Engineer: The target is the chromophore lyase CpcS/CpeS from Synechococcus elongatus.

Target sequence: MGDSKGRVASAAVSLAEFLESCAGKWFSQRTSYRLGATQDWHQSDQTTLFVDFLAADAPELQALIAEQGLAIAALQSRWEATPQQPASTSLLVFLAEGDRLVHQRGDRCWQGRYQFEGDHRGLTLTTEQPDGQVEERFWFAHPNLRLRTSLIRDRTGLSRSSFYSEIRLGVKPPEPPAEV

Starting minibinder: SKKELTNEQFSEIVEIRQAAKEKGESDEVMLEKVFKVLPDASDEQVEAIRELFKENGGDFFALMYNIVEIYKQ

Here is the predicted structure of the unmutated complex.
Amino acid sequence: MGDSKGRVASAAVSLAEFLESCAGKWFSQRTSYRLGATQDWHQSDQTTLFVDFLAADAPELQALIAEQGLAIAALQSRWEATPQQPASTSLLVFLAEGDRLVHQRGDRCWQGRYQFEGDHRGLTLTTEQPDGQVEERFWFAHPNLRLRTSLIRDRTGLSRSSFYSEIRLGVKPPEPPAEV
Amino acid sequence: SKKELTNEQFSEIVEIRQAAKEKGESDEVMLEKVFKVLPDASDEQVEAIRELFKENGGDFFALMYNIVEIYKQ
Repeated sequence: MGDSKGRVASAAVSLAEFLESCAGKWFSQRTSYRLGATQDWHQSDQTTLFVDFLAADAPELQALIAEQGLAIAALQSRWEATPQQPASTSLLVFLAEGDRLVHQRGDRCWQGRYQFEGDHRGLTLTTEQPDGQVEERFWFAHPNLRLRTSLIRDRTGLSRSSFYSEIRLGVKPPEPPAEV
Repeated sequence: SKKELTNEQFSEIVEIRQAAKEKGESDEVMLEKVFKVLPDASDEQVEAIRELFKENGGDFFALMYNIVEIYKQ
């Protein structure tokens, strides 16, 4: 087994730090593929996504925490409407015990798990939904460029795949001091 | 030595692409402005980014991904 002492200068990030990096205003593109379709086998749409980071003690989490256990943090996401889909929101709550995930969307709530790799800044979410198992993977190719894959598997195998690319909006370079 | 796109370079390229779309600039003019933001890009990197942009049908998100990944090579 290799010793990783020489990698201390290349800092791993915590899950909370990764989730904080998700906060912001994003221009998001999804490309989806429907397996087995003969027409409209793929589609692409774009929307503005707002992501808020919620700390463990946030008021929005109190009712959920009372029934589910302690949270590490949560992400509240809001998508603007497109011609193809209405505006929507969701809440992803990352629980401390058992790497558990709660995904709330409207009045529906699903359980899942997360796997976080701080060295690679990668996050994998797996939820069991009525349509099948949904696996999503998130990573940053750049602090302002988030990538996401989503795979849906039902009893017959892979039924849908999607790729998301999200570009952070409204980032301003730091201004130099006024006196130079 | 590793070469990575800075936050300033990333943001400037995003603004160049958005402005090009708003003004109806050609892809060629837009890309010339993009490559000025990347003075250390080799001719091979520039050509790779240009060819992939064409192959991807001018997709904005693919452009940013390819710049990020190719520039650091």

Analyst: All structures and binding effects here are computed predictions, not experimental measurements.

Engineer: What does changing the binder's valine 14 to methionine do?

Analyst: Val14, in helix 1, grazes the target's Ile167. The edit is predicted to impair binding, and the mutant has no reliable placement. A longer side chain may not fit here.

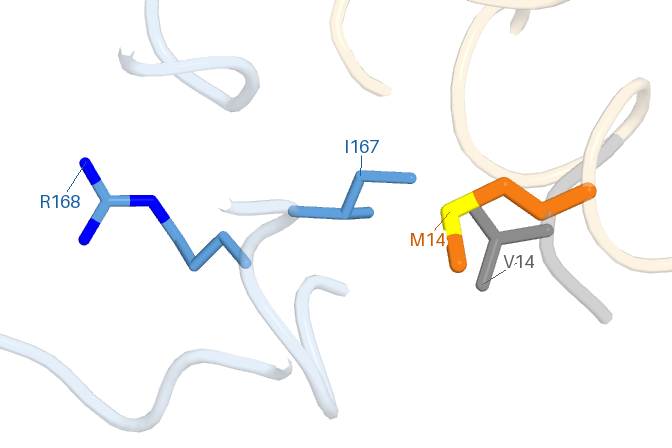
Valine 14 to methionine near target Ile167 and Arg168, with the old side chain gray, the new one orange and target residues blue. These views use one predicted model apiece and draw its polar contacts as dashes; some don't hold up in repeat predictions, and the text doesn't count them.

Engineer: What about leucine 5 to methionine, threonine 6 to valine, glutamate 8 to lysine and phenylalanine 10 to tyrosine together?

Analyst: Leu5's backbone hydrogen-bonds to target His142, which Thr6 brushes, while Glu8 has no lasting contact. Phe10, in helix 1, rests against the target's His142, Asn144, Leu145 and Ile167. Predicted affinity is much lower. No clear pose emerges, and the loss can't be assigned to one edit.

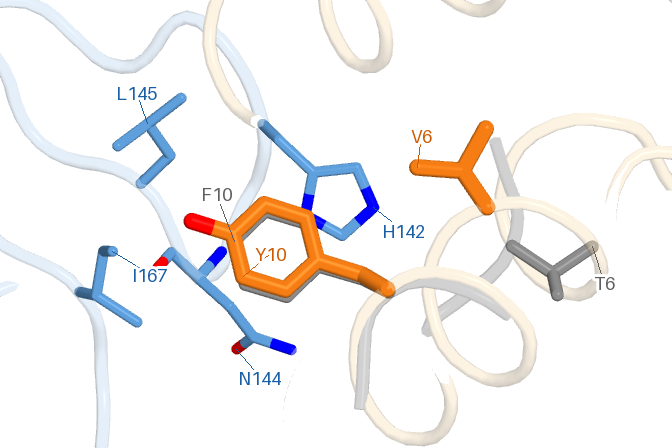
Phenylalanine 10 to tyrosine and threonine 6 to valine, overlaid on the parent's pose by target His142, Asn144, Leu145 and Ile167.

Engineer: And threonine 6 to leucine, phenylalanine 10 to tyrosine, valine 14 to isoleucine and phenylalanine 61 to histidine?

Analyst: Besides the sites already described, this involves Phe61 in helix 4, which lies against target Ser165 and Ile167. Computed binding goes down sharply, with no dependable pose. Tyr10 is shared with the previous mutant, so its hydroxyl is a suspect, though unproven.

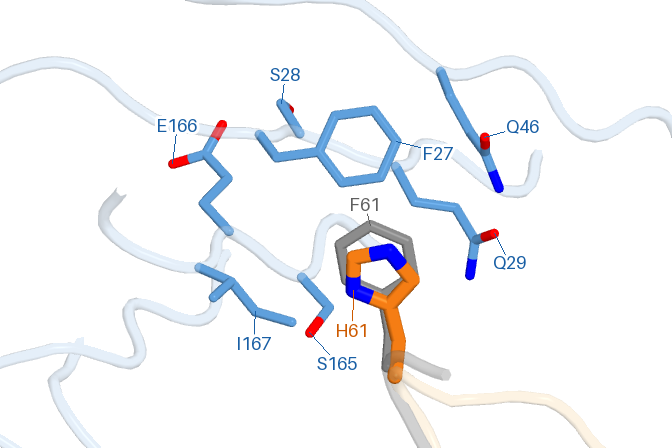
Phenylalanine 61 to histidine, overlaid on the parent's pose near target Phe27, Ser165 and Ile167.

Engineer: How does phenylalanine 61 to methionine fare?

Analyst: It replaces the ring against target Ser165 and Ile167, and gives a poorer predicted binder. Its placement is uncertain; perhaps a flexible chain sits less well on these strands than a flat ring.

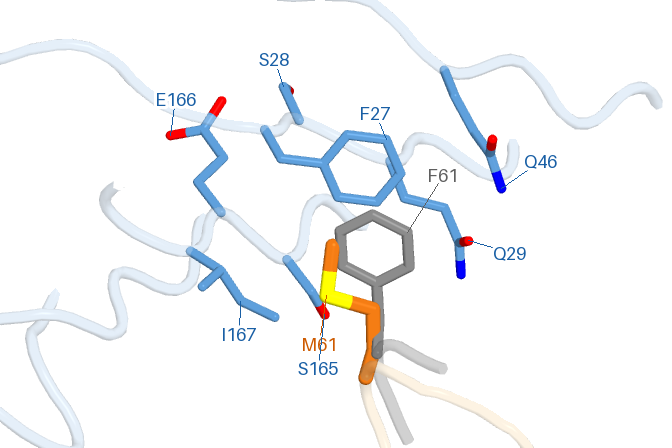
Phenylalanine 61 to methionine near target Phe27, Ser165 and Ile167.

Engineer: And phenylalanine 61 to histidine by itself?

Analyst: Swapping that same ring is predicted to improve binding, and this mutant becomes the parent sequence. His61 hydrogen-bonds to the backbone of target Phe27 and Ser165, and packs against both, plus Gln29 and Ile167. Histidine probably keeps ring packing while satisfying polar backbone groups that phenylalanine cannot. Its earlier companion edits apparently masked this benefit.

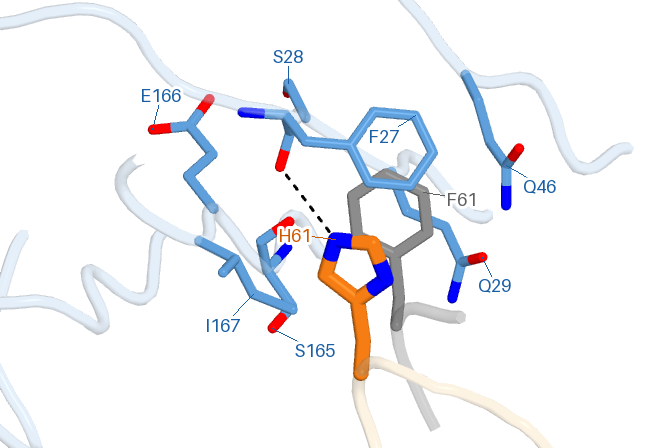
Phenylalanine 61 to histidine among target Phe27, Gln29, Ser165 and Ile167.

Engineer: What happens with phenylalanine 10 to valine?

Analyst: Phe10 covers target His142, Asn144, Leu145 and Ile167. The edit is predicted to destabilize the complex severely, leaving no trustworthy pose. Valine is likely too small to span that patch.

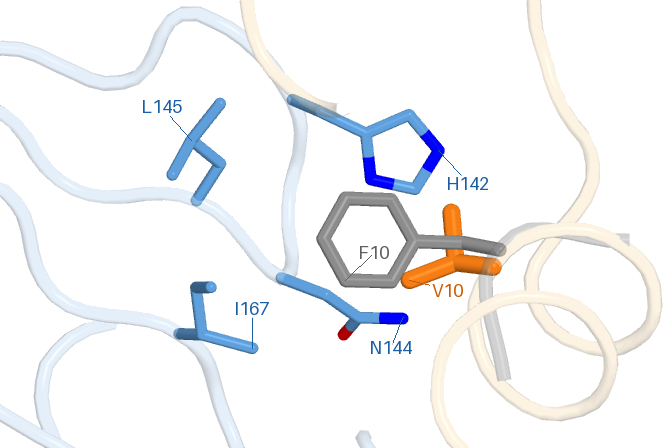
Phenylalanine 10 to valine, overlaid on the parent's pose by target His142, Asn144, Leu145 and Ile167.

Engineer: What of lysine 2 to glycine, serine 11 to asparagine, isoleucine 16 to threonine and methionine 30 to phenylalanine?

Analyst: Ser11, in helix 1, just reaches target Asn144; the others make no regular contact. Predicted affinity is higher, so all four edits enter the parent sequence. Asn11 still only brushes Asn144, the others stay off the target, and the binder's Phe60 loses contact with target Phe27. The contacts neither explain the gain nor single out an edit.

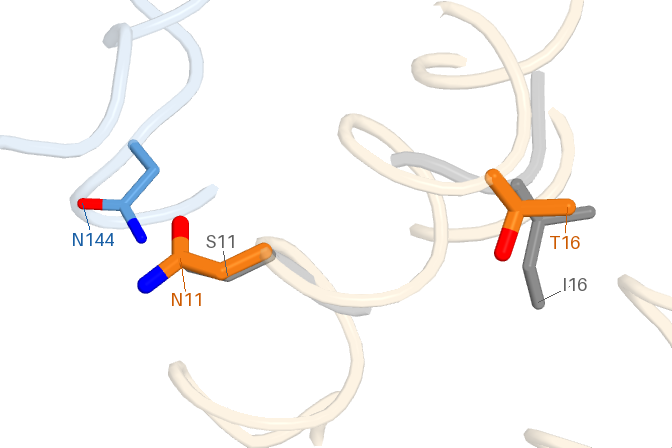
Serine 11 to asparagine and isoleucine 16 to threonine, with target Asn144.

Engineer: Suppose we combine phenylalanine 10 to tyrosine, valine 14 to proline, tyrosine 65 to histidine and glutamate 69 to aspartate.

Analyst: Phe10 and Val14 both meet target Ile167. In helix 4, Tyr65 leans on target Ala141, Leu145 and Leu147, and Glu69 skims Ala141. This is a far poorer predicted binder, with no settled position. Proline could disrupt helix 1 and histidine could weaken hydrophobic packing, but the effects are inseparable.

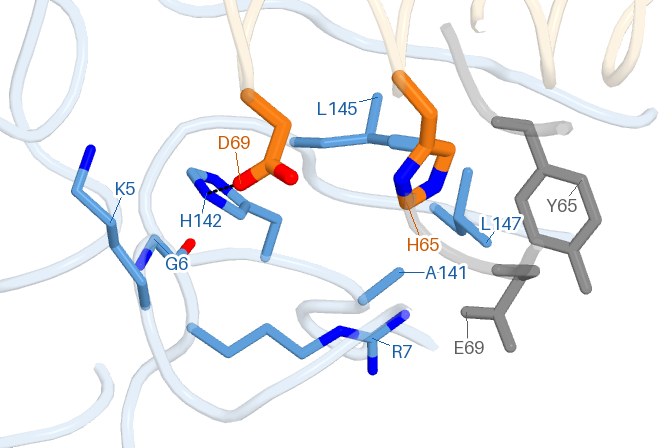
Tyrosine 65 to histidine and glutamate 69 to aspartate near target Ala141, Leu145 and Leu147.

Engineer: What does leucine 5 to alanine do?

Analyst: Leu5, in the loop before helix 1, packs against target His142 and hydrogen-bonds to it through the backbone. Computed binding goes down steeply, and the pose is unresolved. Alanine has the same backbone groups, so leucine's side chain probably supplies packing or holds the loop in position.

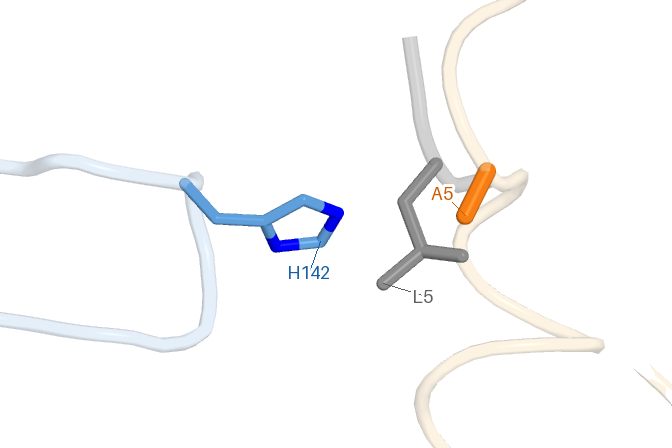
Leucine 5 to alanine, overlaid on the parent's pose beside target His142.

Engineer: And asparagine 11 to alanine?

Analyst: Asn11 makes only glancing contact with target Asn144. The edit is predicted to impair binding greatly, with no reliable pose. So light a contact doesn't explain this, though a polar group, which serine also offers, may matter.

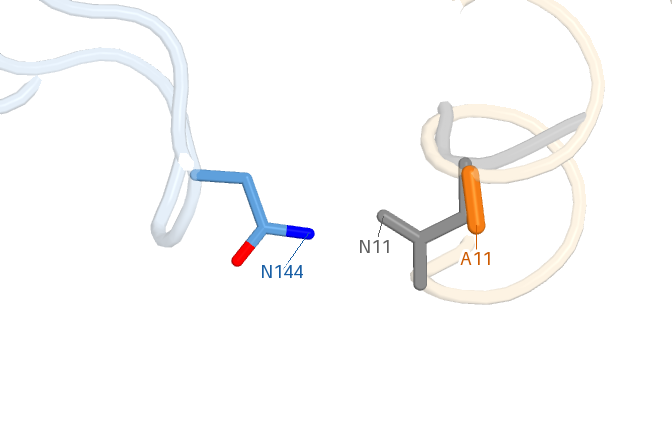
Asparagine 11 to alanine, overlaid on the parent's pose beside target Asn144.

Engineer: How about phenylalanine 10 to leucine?

Analyst: This again replaces the ring on target His142, Asn144, Leu145 and Ile167. Predicted affinity is far lower, and placement is uncertain. Together with valine, this suggests that hydrophobicity alone is insufficient and the patch needs phenylalanine's broad, flat shape.

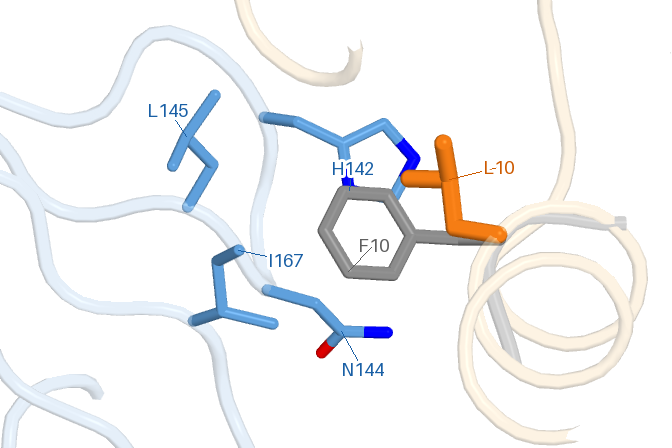
Phenylalanine 10 to leucine, overlaid on the parent's pose by target His142, Asn144, Leu145 and Ile167.

Engineer: What comes of glutamate 69 to leucine?

Analyst: Glu69 sits at the fringe, skimming target Ala141. The edit is predicted to destabilize the complex. Leu69 finds no lasting partner, so it may simply leave a hydrophobic group exposed to water.

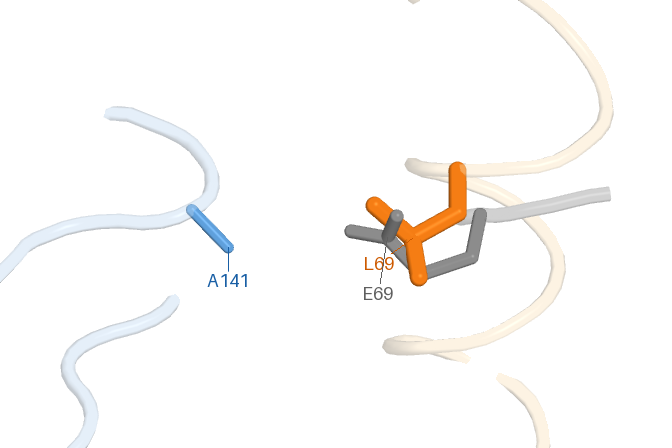
Glutamate 69 to leucine near target Ala141.

Engineer: Take leucine 5 to phenylalanine, methionine 64 to arginine, valine 68 to leucine and lysine 72 to methionine.

Analyst: On the target, Leu5 holds His142, Met64 packs against Ile167, Val68 meets Ala141 and His142, and Lys72 grazes Ala141. The mutant is a much poorer predicted binder, without a credible pose. Charge beside Ile167 or crowding around His142 could be responsible, but no edit is isolated.

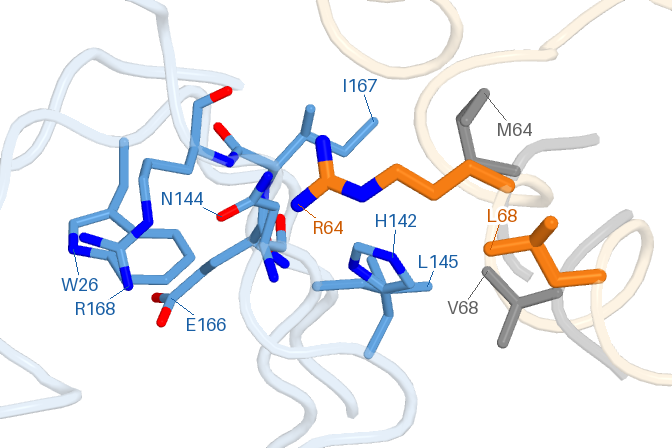
Valine 68 to leucine and methionine 64 to arginine, overlaid on the parent's pose near target His142, Leu145 and Ile167.

Engineer: What about leucine 5 to methionine, phenylalanine 10 to leucine, aspartate 59 to asparagine and glutamate 69 to glycine?

Analyst: Leu5 and Phe10 share target His142, and Glu69 brushes Ala141. Asp59, in the loop before helix 4, hydrogen-bonds to target Gln29. Computed binding goes down heavily, with no clear pose. Leu10 causes a large predicted loss alone, so this says little about the other edits.

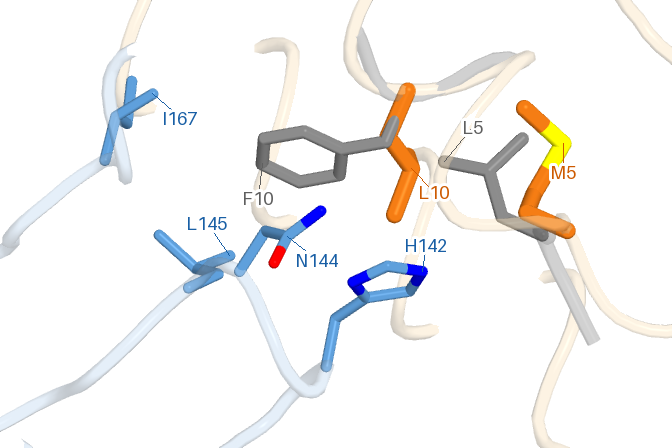
Phenylalanine 10 to leucine and leucine 5 to methionine, overlaid on the parent's pose by target His142, Asn144, Leu145 and Ile167.

Engineer: How does histidine 61 to glutamine compare?

Analyst: His61 bonds to the backbone of target Phe27 and Ser165 and packs on them, Gln29 and Ile167. Predicted affinity is lower. Gln61 keeps both backbone bonds and adds another to Ser165, but loses packing against Phe27. Hydrogen bonds seem to work best here when a rigid ring presents them.

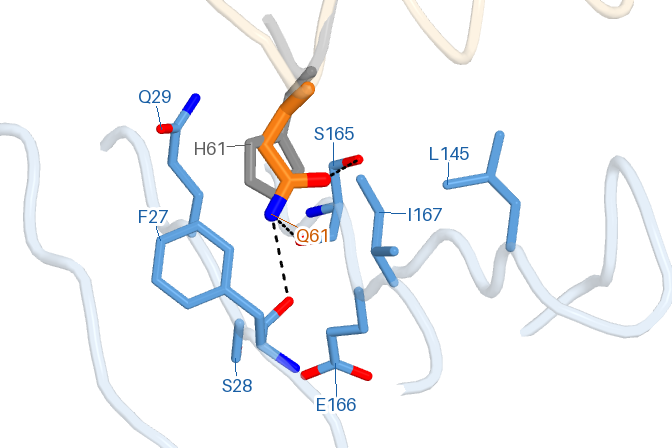
Histidine 61 to glutamine among target Phe27, Gln29, Ser165 and Ile167.

Engineer: And aspartate 59 to leucine?

Analyst: Asp59 hydrogen-bonds to target Gln29. The edit is predicted to impair binding. Leu59 only brushes target Gln29 and Gln46, probably a poor exchange for a hydrogen bond in these polar surroundings.

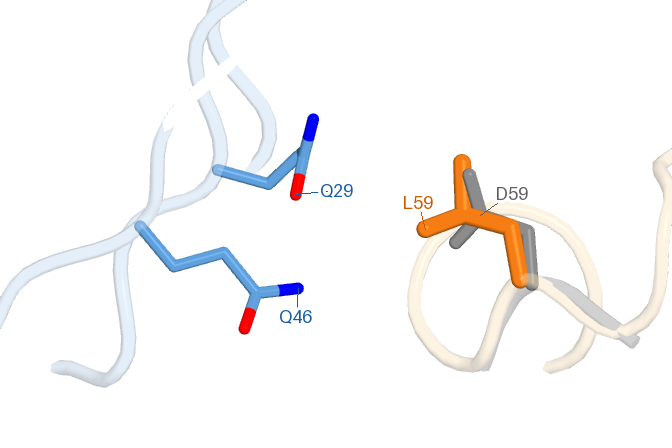
Aspartate 59 to leucine beside target Gln29 and Gln46.

Engineer: What does asparagine 66 to aspartate do?

Analyst: Asn66, in helix 4, has no consistent target contact. Computed binding goes up, and the edit joins the parent sequence. Asp66 has no steady partner on the target either, so contacts don't account for the gain; the added charge may act indirectly.

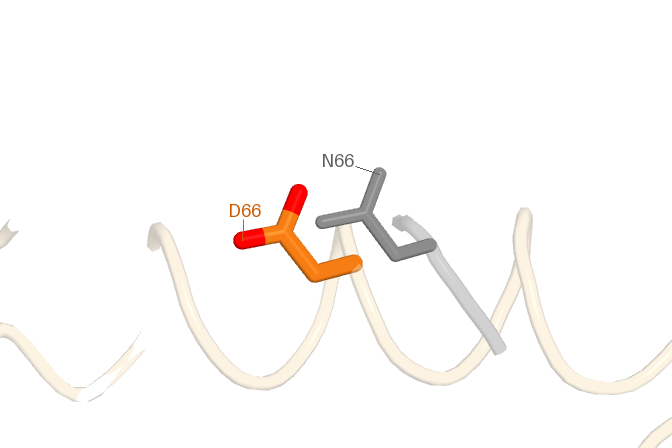
Asparagine 66 to aspartate, with no target residue close enough to draw.

Engineer: Which design is best overall?

Analyst: That mutant, a far better predicted binder than the start, with a confidently modelled interface. It carries Gly2, Asn11, Thr16, Phe30, His61 and Asp66.

Final sequence: SGKELTNEQFNEIVETRQAAKEKGESDEVFLEKVFKVLPDASDEQVEAIRELFKENGGDFHALMYDIVEIYKQ

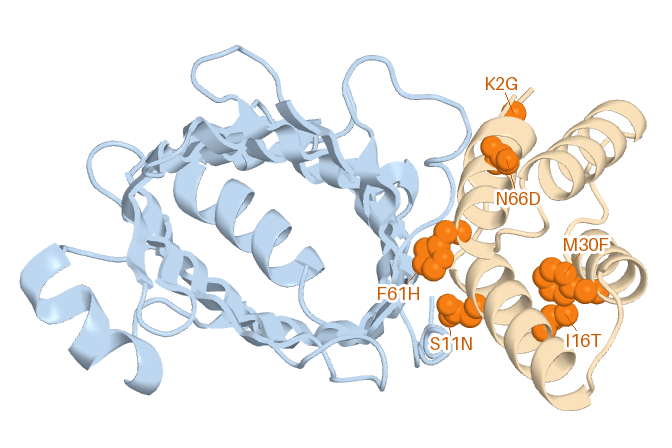
The final complex, with the target pale blue, the binder pale orange and side chains that differ from the start as orange spheres.

Engineer: So what does this target want from a binder?

Analyst: The predictions favor nonpolar cover over the target's Leu145 and Ile167, flanked by hydrogen bonds. The binder's Phe10 spans both, and Leu5 holds target His142. At binder position 61, they favor histidine, which combines ring packing with bonds to the target backbone, and at 59, aspartate facing target Gln29.

The binder's Phe60 and Met64 also cover Ile167, while Tyr65 and Val68 lie around target Ala141, though none is edited alone. In the final model, the binder's Glu8 and Asn11 reach target Pro174 and Val171, respectively.

The predictions argue against valine or leucine at binder position 10, alanine at 5 or 11, methionine at 14, flexible chains at 61, and leucine at 59 or 69. Tyrosine at 10 is doubtful, since it appears only in combinations, all with large predicted losses.